# A minibinder for bacterial glutaredoxin

The target is a bacterial glutaredoxin, a small protein of thiol-disulfide exchange. The site spans a loop, the helix after it and a neighbouring helix.

Target sequence: MPETADTKVIVYTTPTCPDCRALKAWLDARGVPFEERDLSDQTVMEEAKARTGVRVAPITLVGEKVFYGTFPSQKPGLAEALGLSKAA

Starting binder, 82 residues: SKEEKIEKIAEKVAKKVIKEAKEKGLPIDDVIELQLELVRGEPVEDVLDEDERKNEEAQNMAKSKIMDRVLDAIKEEMKKQS

Modelled complex:
Amino acid sequence: MPETADTKVIVYTTPTCPDCRALKAWLDARGVPFEERDLSDQTVMEEAKARTGVRVAPITLVGEKVFYGTFPSQKPGLAEALGLSKAA
Amino acid sequence: SKEEKIEKIAEKVAKKVIKEAKEKGLPIDDVIELQLELVRGEPVEDVLDEDERKNEEAQNMAKSKIMDRVLDAIKEEMKKQS
Repeated sequence: MPETADTKVIVYTTPTCPDCRALKAWLDARGVPFEERDLSDQTVMEEAKARTGVRVAPITLVGEKVFYGTFPSQKPGLAEALGLSKAA
Repeated sequence: SKEEKIEKIAEKVAKKVIKEAKEKGLPIDDVIELQLELVRGEPVEDVLDEDERKNEEAQNMAKSKIMDRVLDAIKEEMKKQS
């Protein structure tokens, strides 16, 4: 399977989102670079809806894959998509 | 003040997370999930005015601020132990 340097991670967040804090902390702890976009900005909200059909933070894009829902519910799929081994 | 109440809750949560992480040898993934679980379950009524208690966004803002403080406290504790 191709693992490319062009795989981008984008996280749509809001300021009022405890799960967003956990998700960002996890990506940082696992050494995964990401771009954060703030859904409280109307343009960003419209972008997220257009790209994903989802408007509830956190929303994570890994390349062309879309993950949404609570941080614990996203984590297994994110780890697989990012090629992360189990923490050791 | 609201800020002082947030800080006290964050200290309480951070102590619980650090204690359990040390006792069980939790990896970082589990530490972060434990932190989120504990913050989500914290009653924040004492931080909020009566009208705010019915407002989900106000509750989530308070919990998000608590999350920020707990994350900072855990990072500081890990520096002392490295």

The binder's helices 2 and 4 face a surface running from target Pro15 to Arg30, with Thr70 to Lys75 alongside. All structures and outcomes here reflect a computer model's view of the interface, not laboratory measurements. Each mutant carries changes to the binder and is compared with the baseline, the best design so far.

## The flanks of the interface

Problem: Binder Asp29 hydrogen-bonds to target Trp26 and forms salt bridges with Arg30 and Lys75. Binder Glu57 rests on target Thr16, and binder Lys63 grazes target Pro18. How do D29L, E57P and K63R change predicted affinity?

Solution: They probably lower it sharply, and no reliable bound arrangement emerges. Leucine cannot pair with the positive residues, and proline may disturb helix 4.

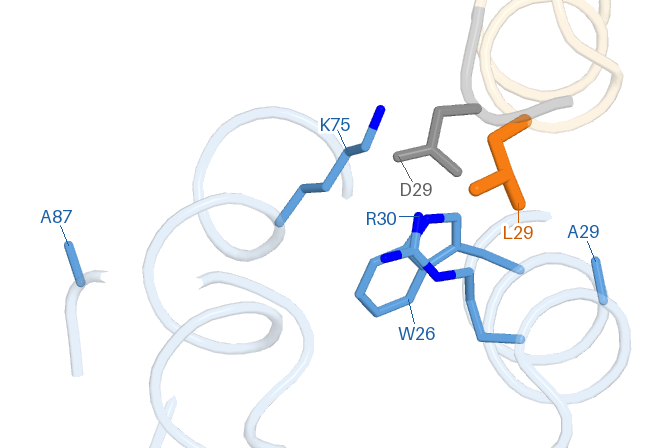
D29L near target Trp26, Arg30 and Lys75, with the old side chain gray, the new one orange and target residues blue. These views use one predicted model apiece and draw its polar contacts as dashes; the text goes by what most predictions agree on, which may be fewer bonds.

Problem: Binder Arg40 pairs with target Asp19 and touches Thr70. Binder Glu56 has no steady contact, and binder Ser64 hydrogen-bonds to the backbone of target Cys17. Would swapping the baseline for the R40K, E56P, S64A mutant improve our hit?

Solution: No, it is a predicted setback. Lys40 keeps the salt bridge, while Ala64 sits against target Thr16 and Arg21 without the hydrogen bond. That loss, or proline within the helix, may be responsible.

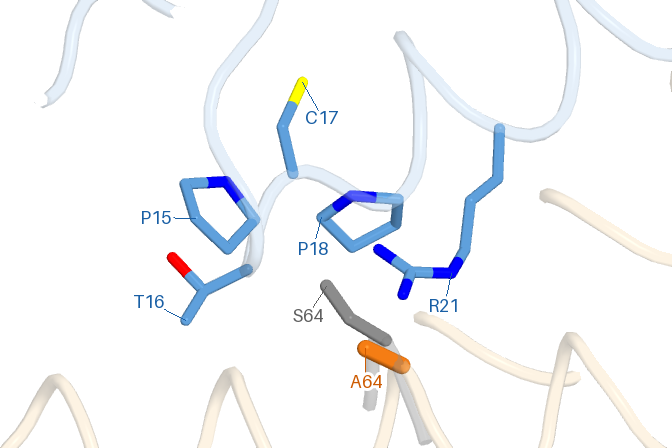
S64A beside target Thr16, Cys17 and Arg21.

Problem: Binder Leu36 nestles among target Pro18, Asp19, Ala22, Phe71 and Pro72. Binder Ser64 bonds to target Cys17, and binder Met67 covers target Pro18, Arg21 and Ala22. Do L36I, S64F and M67F undermine what the baseline does well?

Solution: Yes, severely in the prediction, which finds no dependable binding mode. Two aromatic rings and a differently branched side chain may fit this surface poorly.

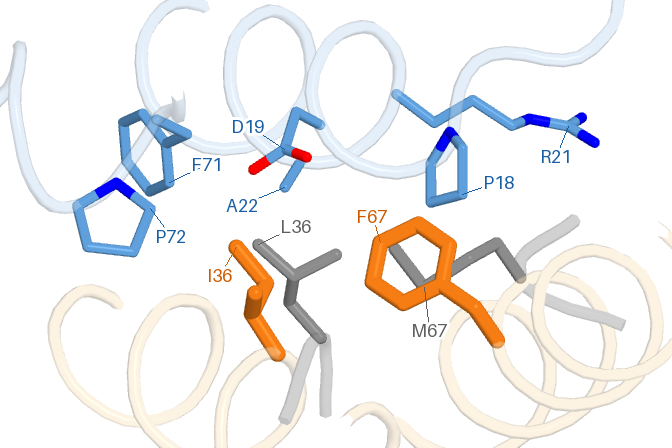
L36I and M67F around target Pro18, Ala22 and Phe71.

Problem: Binder Asp29 pairs with target Arg30 and Lys75, while binder Glu33 pairs with that lysine and touches target Phe71. Binder Met61 leans on target Thr16. Could D29Q, E33Y and M61V weaken the interaction?

Solution: Yes, they likely weaken it greatly, leaving the binder's placement uncertain. Both acids facing the positive patch are gone, a plausible cause.

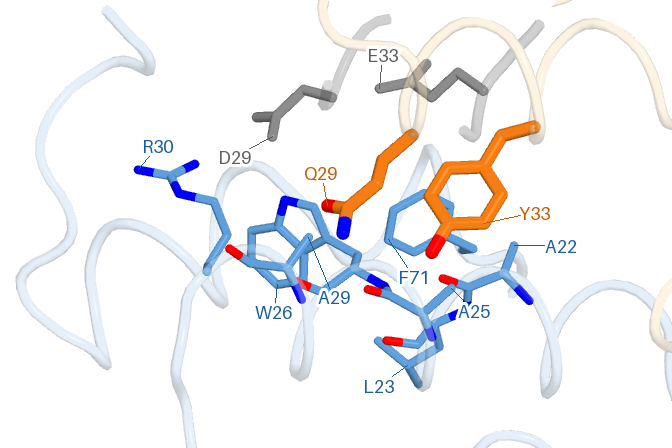
E33Y and D29Q, laid onto the baseline's pose, near target Trp26, Arg30 and Phe71.

## The surface around target Ala22

Problem: Binder Ile28 brushes target Ala29 and Arg30, while binder Leu36 and Met67 share target Pro18 and Ala22. Do I28D, L36Y and M67W improve binding?

Solution: No, predicted binding is worse. Tyr36 hydrogen-bonds to target Asp19 and Trp67 covers Arg21 and Ala22, but both lose Pro18, and Asp28 only skims Ala29. The salt bridges from binder Arg40 to target Asp19 and from binder Asp29 to target Lys75 disappear. The larger rings seem to find room at their neighbours' expense.

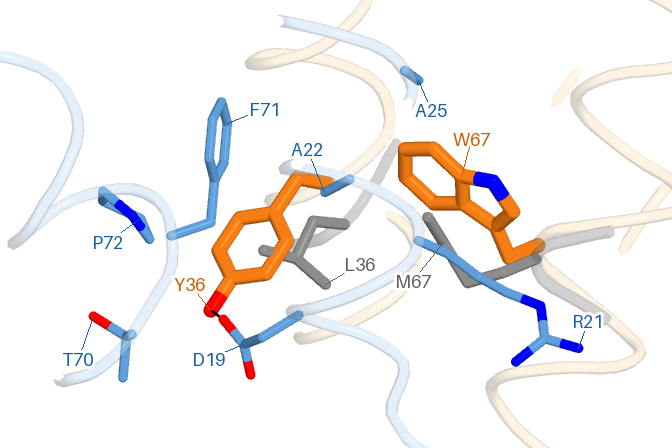
L36Y and M67W near target Asp19, Arg21, Ala22 and Phe71.

Problem: Binder Glu33 and Arg40 pair with target Lys75 and Asp19 respectively, and binder Met67 lies across target Pro18, Arg21 and Ala22. Suppose E33K, R40K and M67I were introduced. What would happen to binding?

Solution: It would probably weaken drastically, and the model settles on no clear complex. Lys33 would face another lysine, so repulsion is a reasonable suspect.

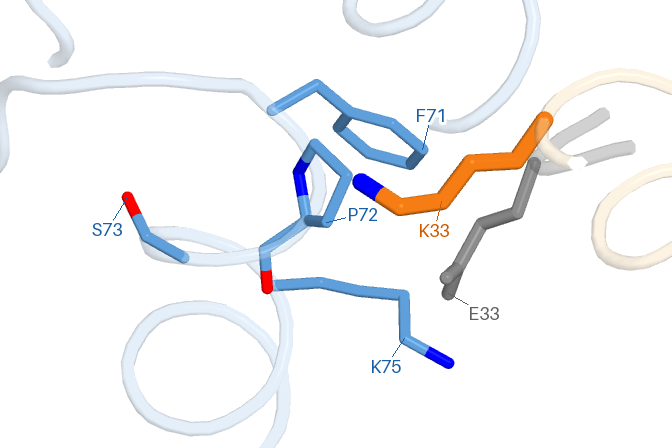
E33K, laid onto the baseline's pose, near target Phe71 and Lys75.

Problem: Binder Ile32 fits against target Ala22, Ala25, Trp26 and Phe71. Binder Ser64 bonds to target Cys17, and binder Met67 touches target Pro18, Arg21 and Ala22. How do I32K, S64V and M67R change predicted affinity?

Solution: They probably lower it steeply, with no trustworthy docking. Positive charges would land on a nonpolar patch and beside target Arg21, and valine lacks serine's hydroxyl.

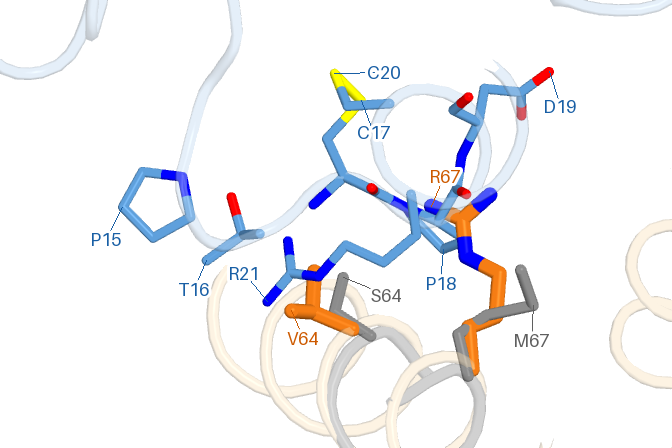
S64V and M67R, laid onto the baseline's pose, near target Cys17, Pro18 and Arg21.

Problem: Binder Asp29 and Glu33 both pair with target Lys75, and binder Leu36 sits between target Pro18, Ala22 and Phe71. Would trading the baseline for the D29N, E33L, L36F mutant improve our hit?

Solution: No, it is a major predicted setback, without a convincing bound structure. Asparagine keeps aspartate's size but not its charge. Neutralizing both acids may be the cause, though phenylalanine could also crowd the centre.

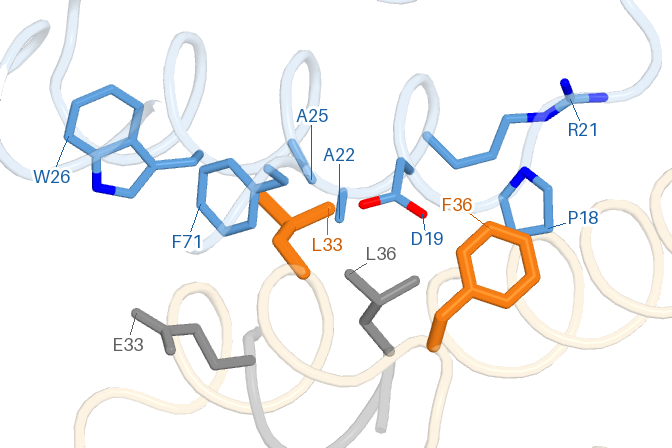
L36F and E33L, laid onto the baseline's pose, near target Pro18, Ala22 and Phe71.

## The rim and the charged pairs

Problem: Binder Pro27 touches target Ala87, binder Arg40 contacts target Asp19 and Thr70, and binder Gln59 has no lasting contact. Do P27S, R40K and Q59H undermine the baseline's strengths?

Solution: No, they are predicted to build on them, and this mutant becomes the baseline. Ser27 grazes target Ala88, Lys40 keeps the Asp19 salt bridge, and His59 stays clear. Binder Met67 even loses target Pro18, so the contacts do not explain the gain. R40K also appears in losing mutants and cannot be credited alone.

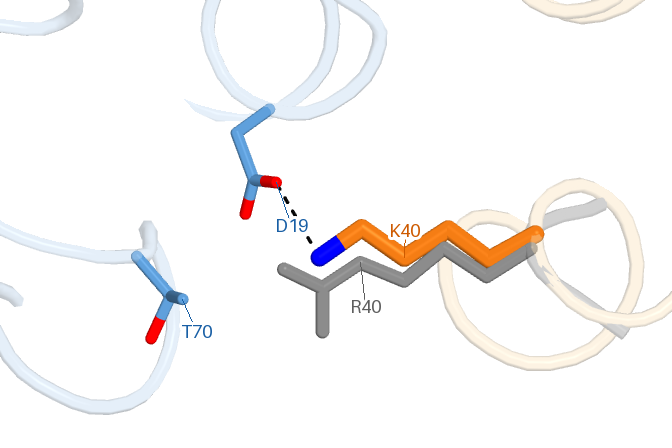
R40K beside target Asp19 and Thr70.

Problem: Binder Lys40 and Asp68 form salt bridges with target Asp19 and Arg21 respectively, and binder Met61 covers target Pro15 and Thr16. Could K40D, M61F and D68S weaken the interaction?

Solution: Yes, the predicted weakening is large. Asp40 loses steady contact, Ser68 scarcely reaches Arg21, and Phe61 keeps only Thr16. Binder Ser64 also lets go of target Cys17. These lost polar links probably outweigh a little added packing elsewhere.

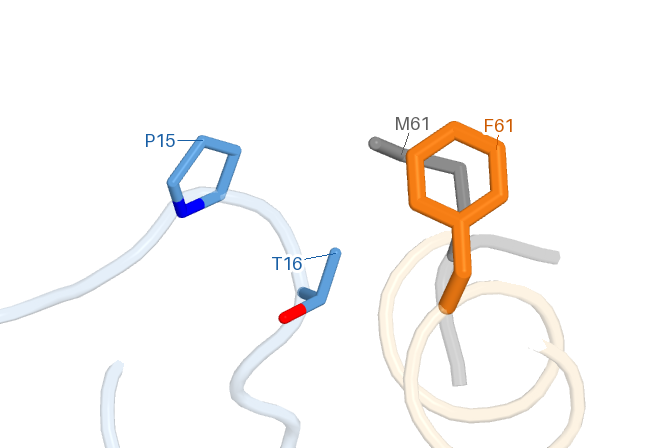
M61F beside target Pro15 and Thr16.

Problem: Binder Ser27 brushes target Ala88, binder Glu33 meets target Phe71 and Lys75, and binder Leu71 rests on target Arg21 and Ala25. Do S27I, E33W and L71I improve binding?

Solution: No, predicted binding is far worse, and the pose is unresolved. Tryptophan's bulk may be a poor substitute for the salt bridge to Lys75.

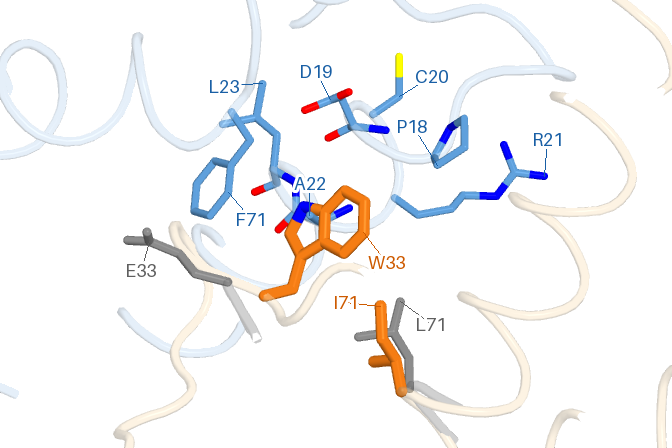
E33W and L71I, laid onto the baseline's pose, near target Arg21, Ala22 and Phe71.

Problem: Binder Ile32 lies against target Ala22, Ala25, Trp26 and Phe71. Binder Lys40 pairs with target Asp19, and binder Met61 touches target Pro15 and Thr16. What would I32Q, K40N and M61V do to binding?

Solution: It would probably fall a long way, with no credible complex. Glutamine brings a polar group to a greasy patch, and asparagine cannot form the salt bridge. Either could matter.

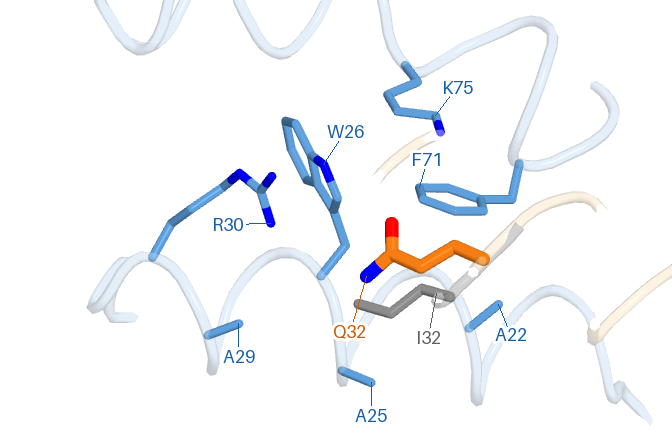
I32Q near target Ala22, Ala25, Trp26 and Phe71.

Problem: Binder Asp29 bonds to target Trp26, Arg30 and Lys75. Binder Glu33 also pairs with target Lys75, and binder Asp68 with target Arg21. How do D29E, E33V and D68N change predicted affinity?

Solution: They probably lower it markedly, and the binder has no assured position. Position 29 stays acidic, but the other two lose their charge, which may explain the drop.

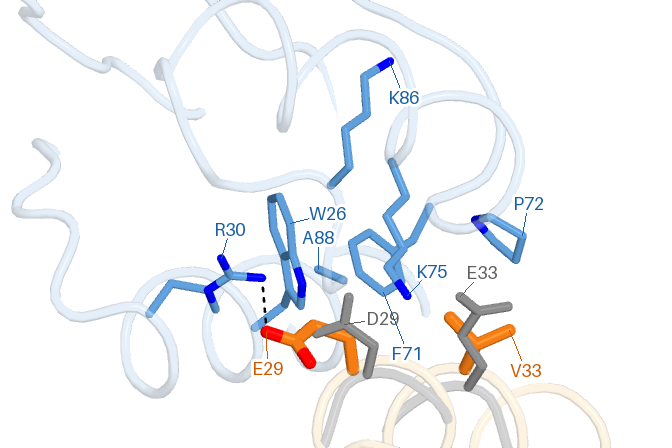
D29E and E33V near target Trp26, Arg30, Phe71 and Lys75.

Problem: Binder Ser27 grazes target Ala88, binder Asp29 bonds to target Trp26, Arg30 and Lys75, and binder Met61 covers target Pro15 and Thr16. Would the S27T, D29P, M61S mutant improve our hit?

Solution: No, it is a large predicted setback. Thr27 has no steady contact, Ser61 keeps only Thr16, and Pro29 merely leans on target Ala29 and Arg30. Binder Ile32 also loses target Phe71. The missing polar bonds at position 29 are a likely contributor.

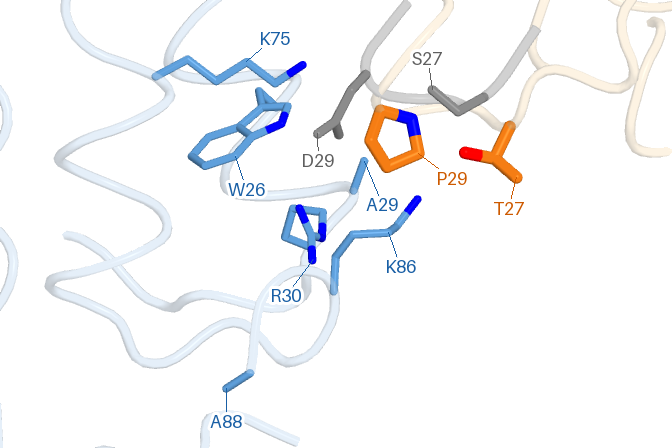
D29P and S27T near target Trp26, Arg30, Lys75 and Ala88.

## Helix 4 and its surroundings

Problem: Binder Glu57 and Ser64 touch target Thr16, and the serine bonds to the backbone of target Cys17. Binder Met67 rests on target Arg21 and Ala22. Do E57H, S64Y and M67R undermine the baseline?

Solution: Yes, heavily in the prediction, which yields no firm arrangement. Tyrosine may be too large to approach the loop as serine does, and arginine may repel Arg21.

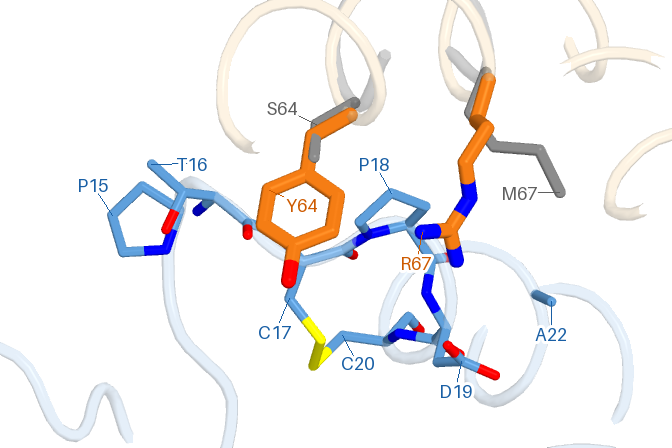
M67R and S64Y, laid onto the baseline's pose, near target Thr16, Cys17 and Pro18.

Problem: Binder Glu3, in helix 1, and Lys65 and Lys80, in helix 4, make no steady target contact. Could E3R, K65L and K80R weaken the interaction?

Solution: Unlikely; they are expected to strengthen it, and this mutant becomes the baseline. None of the new residues holds the target. However, binder Ser64 gains packing and a backbone hydrogen bond with target Arg21, and binder Met67 regains target Pro18. The effect is presumably indirect, perhaps through how helix 4 sits.

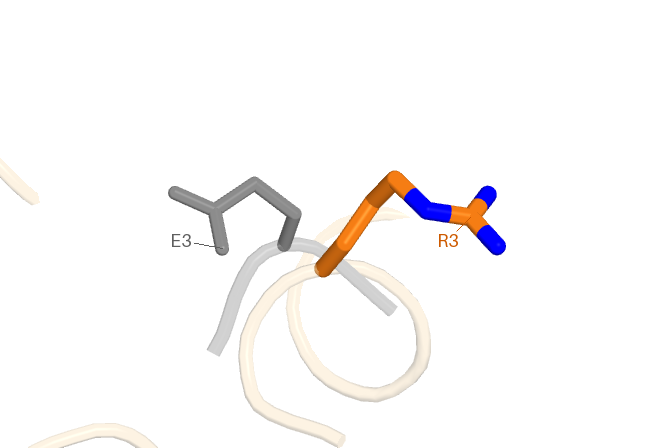
E3R, with no target residue close enough to be drawn.

Problem: Binder Gln35 skims target Ala22, while binder Lys40 and Asp68 pair with target Asp19 and Arg21 respectively. Do Q35Y, K40N and D68E improve binding?

Solution: No, predicted binding is much worse, and no bound geometry stands out. Asn40 gives up its charge, while the larger Tyr35 and longer Glu68 may fit poorly.

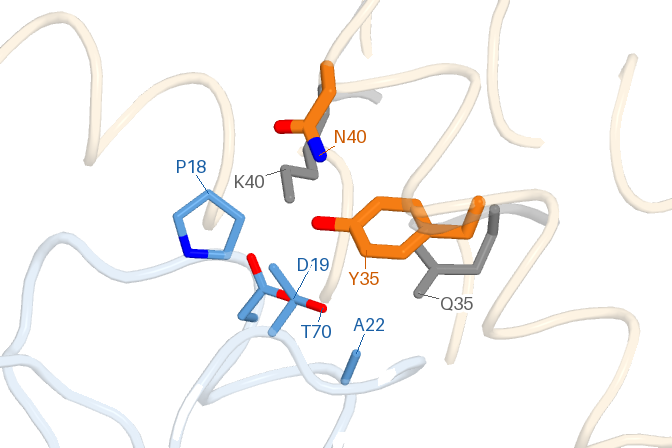
K40N and Q35Y, laid onto the baseline's pose, near target Asp19 and Ala22.

## The whole interface

The best design carries P27S, R40K and Q59H together with E3R, K65L and K80R. It is predicted to bind better than the start, with a confidently modelled interface.

Final binder: SKREKIEKIAEKVAKKVIKEAKEKGLSIDDVIELQLELVKGEPVEDVLDEDERKNEEAHNMAKSLIMDRVLDAIKEEMKRQS

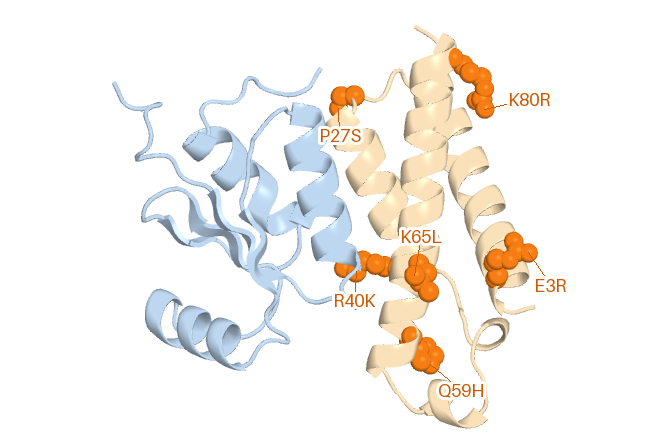
The final complex, with the target pale blue, the binder pale orange and side chains that differ from the start as orange spheres.

The predictions favor a nonpolar centre of moderate-sized side chains. Binder Ile32, Leu36 and Met67 together cover target Pro18, Ala22, Ala25, Trp26 and Phe71. Binder Met61 extends the packing to target Pro15 and Thr16, and binder Leu71 rests on target Ala25.

Around that centre, they favor complementary charges: binder Asp29 and Glu33 facing the target's Arg30 and Lys75 patch, binder Asp68 facing target Arg21, and lysine or arginine at binder position 40 facing target Asp19. Position 64 seems to suit a small serine that can bond to the backbone of target Cys17.

The modelled results argue against removing those charges, putting polar residues at 32, or adding aromatic bulk at 36, 64 or 67. Both predicted gains come from changes at the rim or away from the interface that preserve the salt bridges. Since every mutant combines several changes, these preferences for single positions remain inferences.